Client: What is the target, and where is its site?

Consultant: It is an acyltransferase from the Terrabacteria group, possibly one domain of it. The site spans strands and loops near the start of its chain. All structures and binding outcomes here are computed, not measured.

Client: The target sequence is MSEAIISNLAADPDAIVVGQNSHIRGQLLTYGHGGQITIGDWCYVGARSELWSMESISIGDRVLIAHDVNIHDGTAHSRVAAERHRHFRHIVERGHPTTAKQLPGVFSSAIVIEDDVWISFGVTILKGVTIGQGSIIAAGSVVTKDVPPQTLYRCQISPILTPLSAVLQPGQLT

The starting minibinder is GLRPGDVFRFANFTITALEVIEDDDPRAAARVEIKNGDDPPRTYPAILELDAAGRLIGLRIFYPDN

Folding the sequences together gives this model.
């Protein structure tokens, strides 16, 4: 049994737009505090793929998104442990927050995927990325920067370890 | 609760509840007709989630197997 899961947590009838002849087998989610997903015509979103928006995800026409792809235009949780715990506890006790004021330390930036792009399986696309027309994103890639049109993007993943002391304000470590 | 004949605009779809199978607020199982613009309308089993004001906030559509 294939399924689509569409979650419009703000109940905004304009938050999610799916064009003609487009097939969704994954999850489209817009948050209670915001988000917009627009998918053009003749697109495919594969099984277990997640398009989660708290700002904007725009997908053009004839875009193929394979299975197990993650496209998230926000950071989900704060880098500050206490804020992150409060956010999780709120979800458990009351559901997703309905205003951005309840989400200190969570950031978003729009994602744009232009026409004729092919995103292979297991790809992750991070906030603020634009993928230019006709490009191909190789399986398992993590897309952290814009991809020009007509480009094969592939990545060789190497870890970068940054202590939290280097990215937080001094008082946020205690 | 969800009733047969209820119509929702959800995303750019028009969702019509045809037969309510089980209504367990805030979720209901139903057979629904889904119409998207000029695409032919199609009928699927679905789970609908309503908010406290009765607005549709979640839709899980079950497609037939290949």
């Amino acid at each position: 049994m294939s399924e689509a899961i569409i979650s419009n947590l703000a109940a905004d009838p304009d938050a999610i737009v799916v064009g003609q002849n487009s097939h969704i087998r994954g999850q489209l989610l817009t948050y209670g505090h915001g988000g917009q997903i627009t998918i053009g015509d003749w697109c495919y979103v594969g099984a277990r793929s997640e398009l989660w928006s708290m700002e904007s995800i725009s997908i053009g026409d004839r875009v193929l998104i394979a299975h197990d792809v993650n496209i998230h235009d926000g950071t989900a949780h704060s880098r500050v442990a206490a804020e992150r715990h409060r956010h999780f506890r709120h979800i458990v006790e009351r559901g997703h927050p309905t205003t951005a004021k309840q989400l200190p330390g969570v950031f978003s930036s729009a994602i744009v995927i232009e026409d004729d792009v092919w995103i292979s399986f297991g790809v992750t696309i991070l906030k603020g990325v634009t993928i230019g027309q006709g490009s191909i994103i190789a399986a398992g890639s993590v897309v952290t920067k814009d991809v020009p049109p007509q480009t094969l993007y592939r990545c060789q993943i190497s870890p970068i370890l940054t202590p939290l002391s280097a990215v937080l304000q001094p008082g946020q470590l205690t | 609760g969800l009733r047969p004949g209820d119509v929702f605009r959800f995303a750019n779809f028009t969702i019509t509840a045809l037969e309510v199978i089980e209504d367990d607020d805030p979720r209901a199982a139903a057979r629904v007709e889904i119409k998207n613009g000029d695409d032919p309308p199609r009928t699927y089993p679905a789970i609908l989630e309503l908010d406290a004001a009765g607005r549709l906030i979640g839709l899980r559509i079950f497609y037939p197997d290949n």

Binder Arg9 grazes target Pro13 and Asp14, while binder Asn12 hydrogen-bonds to the backbone of target Ile16 and Val18. Which way would Arg9Lys+Asn12Asp move binding?

Consultant: Downward, the model predicts, with no reliable pose. A charge beside backbone groups may be costly, but either replacement could be responsible.

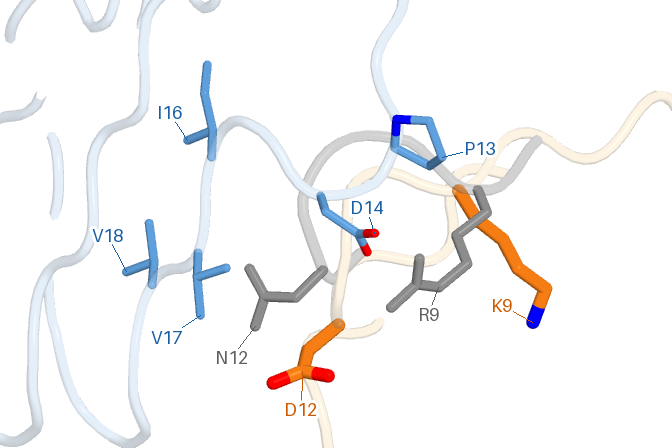
Arg9Lys+Asn12Asp near target Pro13, Asp14 and Ile16 to Val18, with old side chains gray, new ones orange and target residues blue. Dashes in these pictures mark polar contacts in a single prediction; some don't hold up in repeat predictions, and the text doesn't count them.

Client: Binder Ile57 pairs backbones with target Asn8 and touches target Ala11. Would Ile57Arg be a gain or a loss?

Consultant: Neither, as modelled. Both contacts persist, probably because backbone pairing needs no particular side chain.

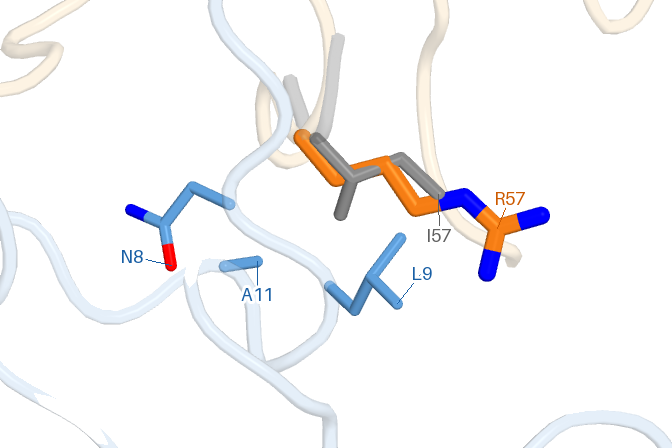
Ile57Arg beside target Asn8, Leu9 and Ala11.

Client: Binder Asn12 also rests against target Val17 and Val18. Does Asn12Leu favor binding?

Consultant: It disfavors predicted binding, leaving no dependable pose. Leucine's side chain cannot hydrogen-bond, which may matter in this arrangement.

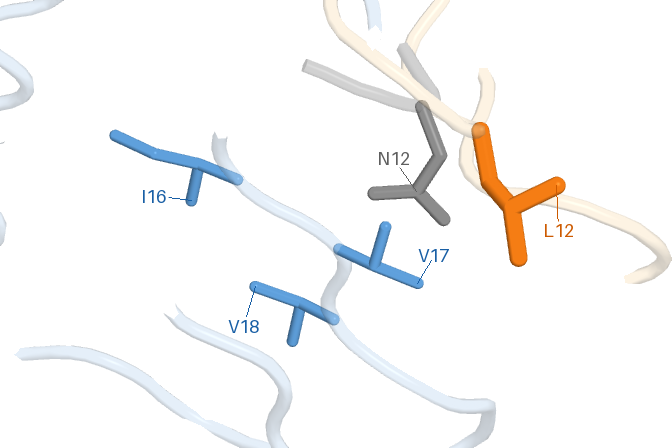
Asn12Leu beside target Ile16, Val17 and Val18.

Client: Binder Ile57 meets target Asn8, and binder Arg60 touches target Ile5 and salt-bridges Glu3. Is Ile57Met+Arg60Ile stronger or weaker?

Consultant: Weaker in prediction, without a settled pose. Isoleucine cannot form that salt bridge, though neither replacement is isolated.

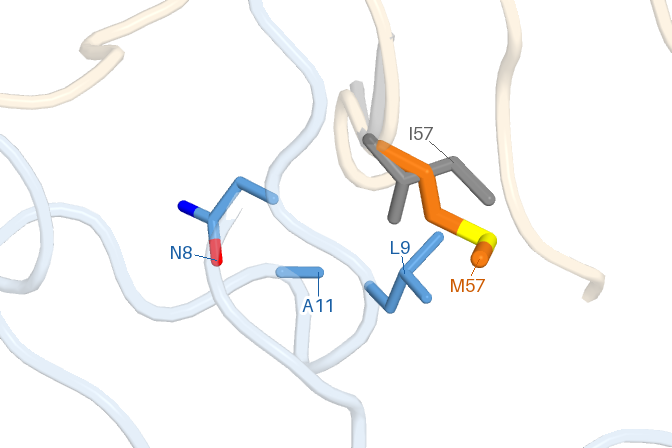
Ile57Met beside target Asn8, Leu9 and Ala11.

Client: Is binding diminished by Asn12Phe, at the binder position facing target Ile16 to Val18?

Consultant: No, predicted binding is about level. The pose shifts: Phe12 pairs backbones with target Val18 and lies against Gly19 and Gln20. The ring may compensate for lost contacts in a way leucine cannot.

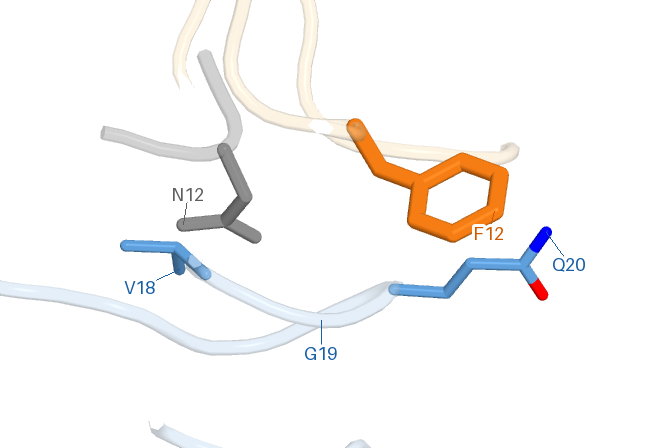
Asn12Phe near target Val18, Gly19 and Gln20, with the old binder laid onto the new pose.

Client: Is Arg9Asp, where the binder brushes target Pro13 and Asp14, expected to enhance or reduce affinity?

Consultant: It is expected to do neither. Asp9 still skims target Pro13, and neighboring contacts rearrange. This position seems too peripheral for charge to matter much.

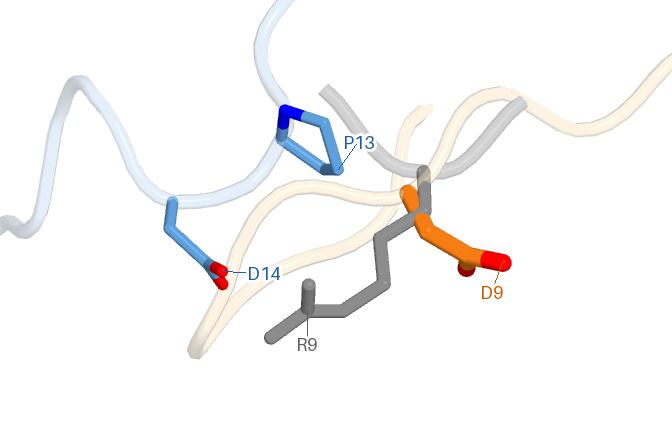
Arg9Asp near target Pro13 and Asp14.

Client: Binder Asp51 grazes target Ala11, and binder Leu59 pairs backbones with target Ile6. Where would Asp51Asn+Leu59Trp take binding?

Consultant: Most likely downward, with no credible pose computed. Tryptophan might crowd the paired strands, but Asn51 could contribute.

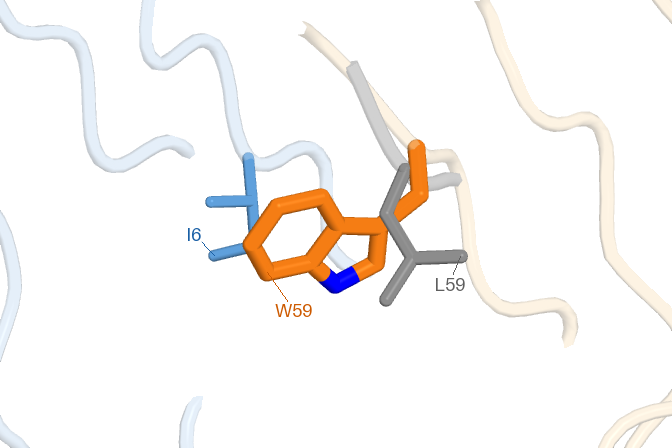
Leu59Trp beside target Ile6.

Client: Binder Ala11 touches target Ile16, and binder Ile61 pairs backbones with target Ala4. Is Ala11Tyr+Ile61His a gain or a loss?

Consultant: A large predicted loss, and no pose is convincing. Tyrosine may be too bulky, or histidine may unsettle the strand.

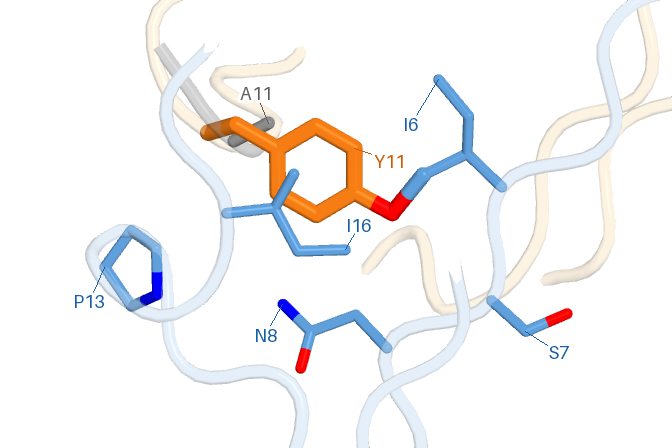
Ala11Tyr near target Ile6, Asn8, Pro13 and Ile16.

Client: Binder Phe13 rests on target Val18, and binder Gly58 hardly reaches target Ile6 and Ser7. Does Phe13Trp+Gly58Glu favor binding?

Consultant: The prediction favors it, making this the best design so far. Trp13 covers target Ile6 as well as Val18, while Glu58 lies against target Ile5 and hydrogen-bonds to Ser7. Broader hydrophobic cover and the new polar contact could each help.

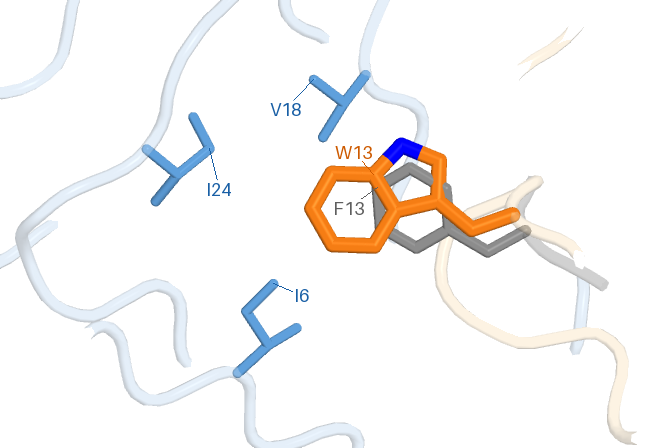
Phe13Trp beside target Ile6, Val18 and Ile24.

Client: Binder Asn36 and Asp39 hydrogen-bond around target Gln20, and binder Tyr63 contacts target Ser2 to Ala4, Ile24 and Arg25. Is Asn36Tyr+Asp39Leu+Tyr63Ser stronger or weaker than the best design so far?

Consultant: Weaker, as modelled. Tyr36 keeps a hydrogen bond to target Gly19, Leu39 loses steady contact, and Ser63 touches only target Glu3. Losses at both patches plausibly add up.

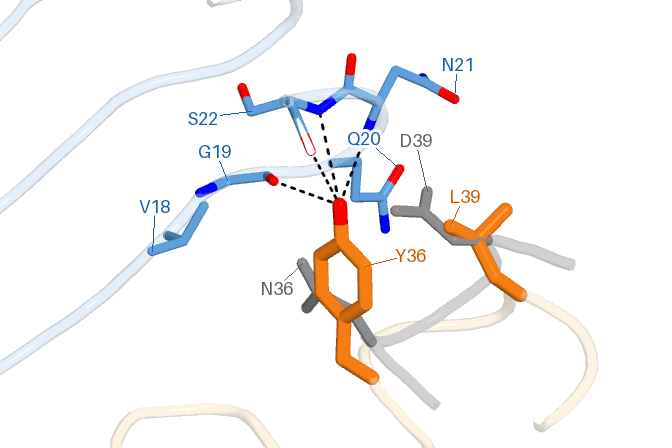
Asn36Tyr+Asp39Leu beside target Val18 to Ser22.

Client: Binder Ile57 touches target Ala11, Arg60 salt-bridges target Glu3, and Phe62 covers target Met1 and Glu3. Does Ile57Phe+Arg60Met+Phe62Lys diminish binding?

Consultant: No, it is computed to be about unchanged. Phe57 keeps the backbone pairing and meets target Leu9, while Met60 still touches target Glu3 and Ile5. Lys62 takes over the salt bridge, suggesting the positive charge can move.

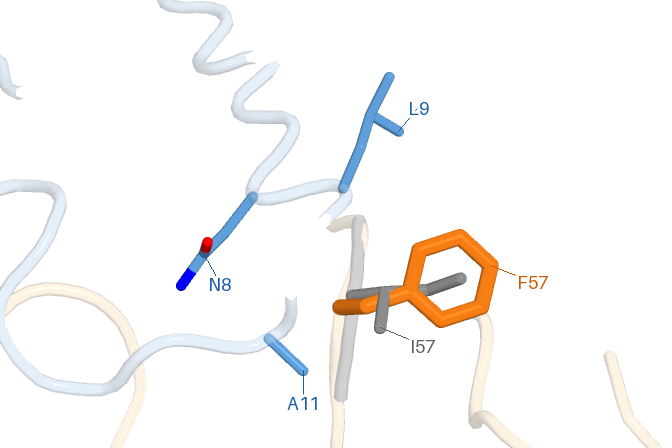
Ile57Phe beside target Asn8, Leu9 and Ala11.

Client: Binder Leu59 and Tyr63 pair backbones with target Ile6 and Ser2, and Tyr63 also reaches target Arg25. Should Leu59Tyr+Tyr63Asp enhance or reduce affinity?

Consultant: It is expected to reduce it sharply, with no trustworthy pose. Aspartate gives up the ring's packing and sits near the acidic target Glu3, while Tyr59 may add crowding.

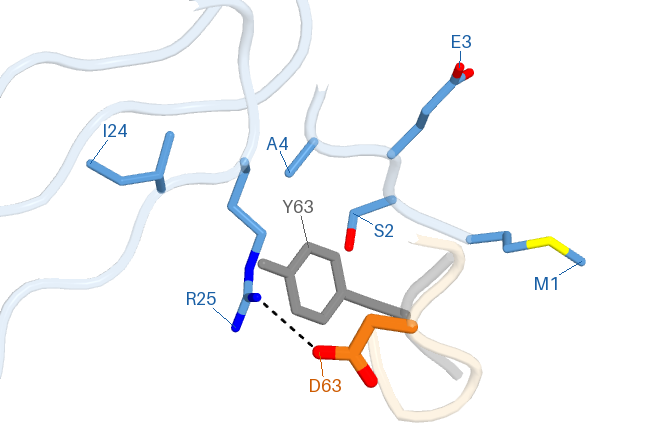
Tyr63Asp near target Met1 to Ala4, Ile24 and Arg25.

Client: Binder Arg42 has no steady target contact. Which way would Arg42Ala move binding?

Consultant: Upward in the model, so it is carried forward. Ala42 makes no steady contact either, and binder Tyr63 loses a hydrogen bond to target Ile24. The contacts don't explain the gain.

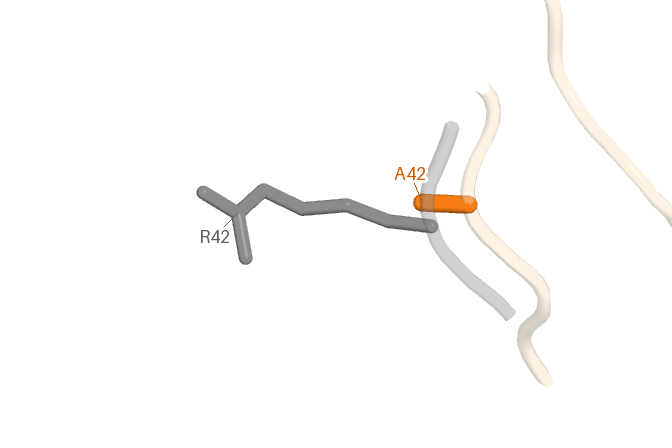
Arg42Ala, with no target residue close enough to draw.

Client: Binder Ile15 and Ala53 also lack steady target contacts. Would Ile15Val+Ala53Glu be a gain or a loss?

Consultant: A predicted gain, and both are kept. Neither new residue engages the target, so the effect may be indirect, through the binder's fold.

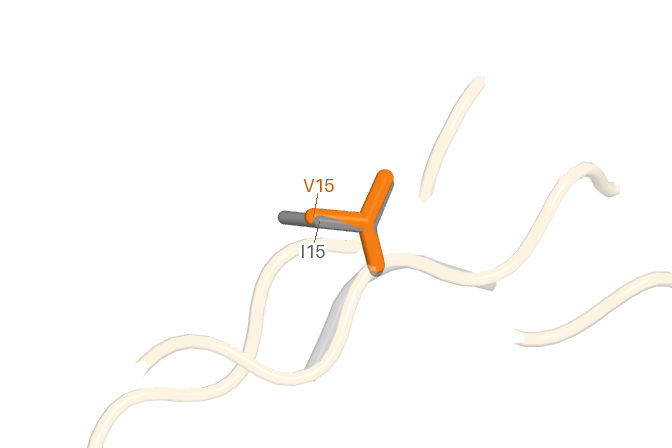
Ile15Val, with no target residue close enough to draw.

Client: Binder Phe10 lies against target Ile6 and Asn8, binder Ala17 has no steady contact, and binder Leu56 skims target Asn8 and Ala11. Does Phe10Val+Ala17Val+Leu56Ala favor binding?

Consultant: It does in prediction, becoming the best design so far. Val10 still touches target Ile6, and its backbone hydrogen-bonds to Asn8. Val17 stays off the interface, Ala56 grazes target Ala11, and binder Trp13 now reaches target Ile24. Smaller side chains at 10 and 56 may allow closer seating.

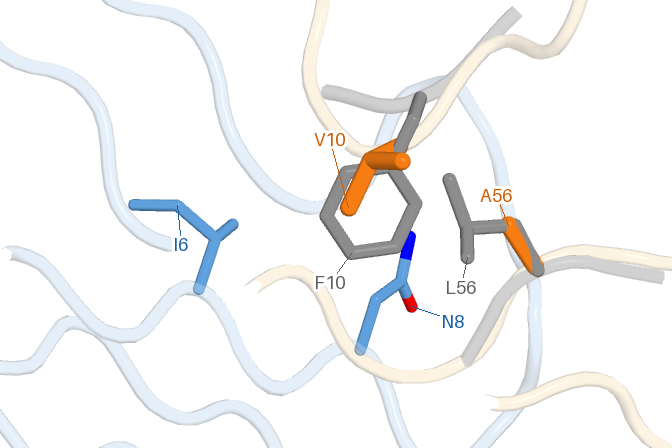
Phe10Val+Leu56Ala near target Ile6 and Asn8.

Client: Binder Ala30 has no steady contact, while binder Glu58 touches target Ile5 and hydrogen-bonds to Ser7. Is Ala30Val+Glu58Arg stronger or weaker?

Consultant: About on par, as modelled, so it is not kept. Val30 stays off the interface, and Arg58 preserves both contacts, suggesting that reach and hydrogen bonding matter more than charge.

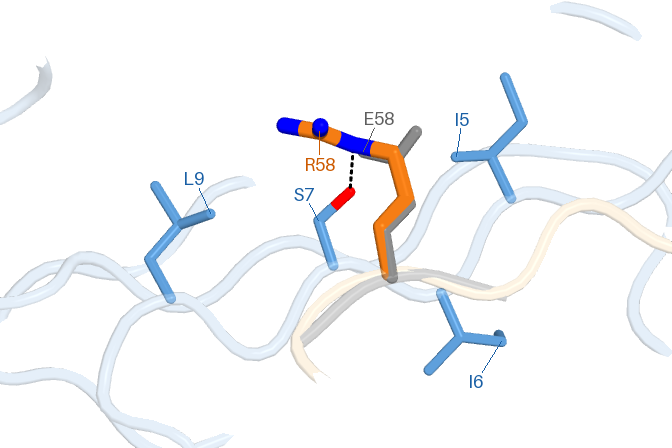
Glu58Arg beside target Ile5, Ile6, Ser7 and Leu9.

Client: Which design is best overall?

Consultant: The one carrying Phe10Val+Phe13Trp+Ile15Val+Ala17Val+Arg42Ala+Ala53Glu+Leu56Ala+Gly58Glu, predicted to bind far better than the start. Its sequence is GLRPGDVFRVANWTVTVLEVIEDDDPRAAARVEIKNGDDPPATYPAILELDAEGRAIELRIFYPDN

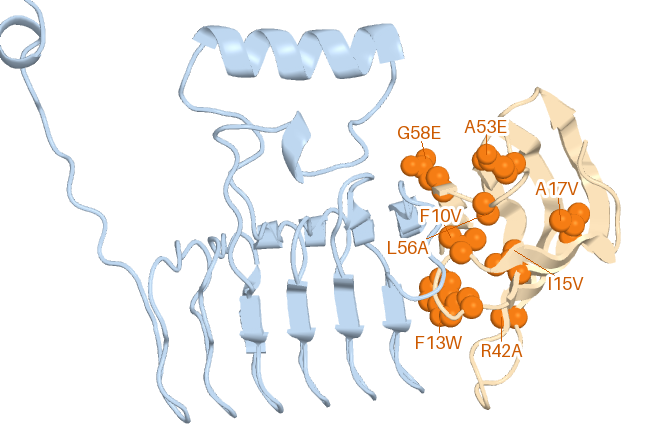
The final complex, with the target pale blue, the binder pale orange and side chains that differ from the start as orange spheres.

Client: What does this target want from a binder?

Consultant: The predictions favor a strand that pairs binder positions 57, 59, 61 and 63 with the backbone of target Asn8, Ile6, Ala4 and Ser2. Along it, they favor a long polar side chain at 58 for target Ser7, a positive charge at 60 or 62 for target Glu3, and tyrosine at 63. Position 57 accepts varied side chains.

Nearby, the favored binder has valine at 10 and tryptophan at 13 against target Ile6, with the tryptophan also covering target Val18 and Ile24. Binder Asn12, Asn36 and Asp39 supply hydrogen bonds along target Ile16 to Asn21.

The predictions argue against leucine at binder position 12, although phenylalanine is tolerated in a shifted pose. With less certainty, since these appear only in combinations, they also disfavor aspartate at 12, large rings at 11 or 59, histidine at 61, removing the ring at 63, and replacing the polar residues at 36 and 39 with hydrophobic ones.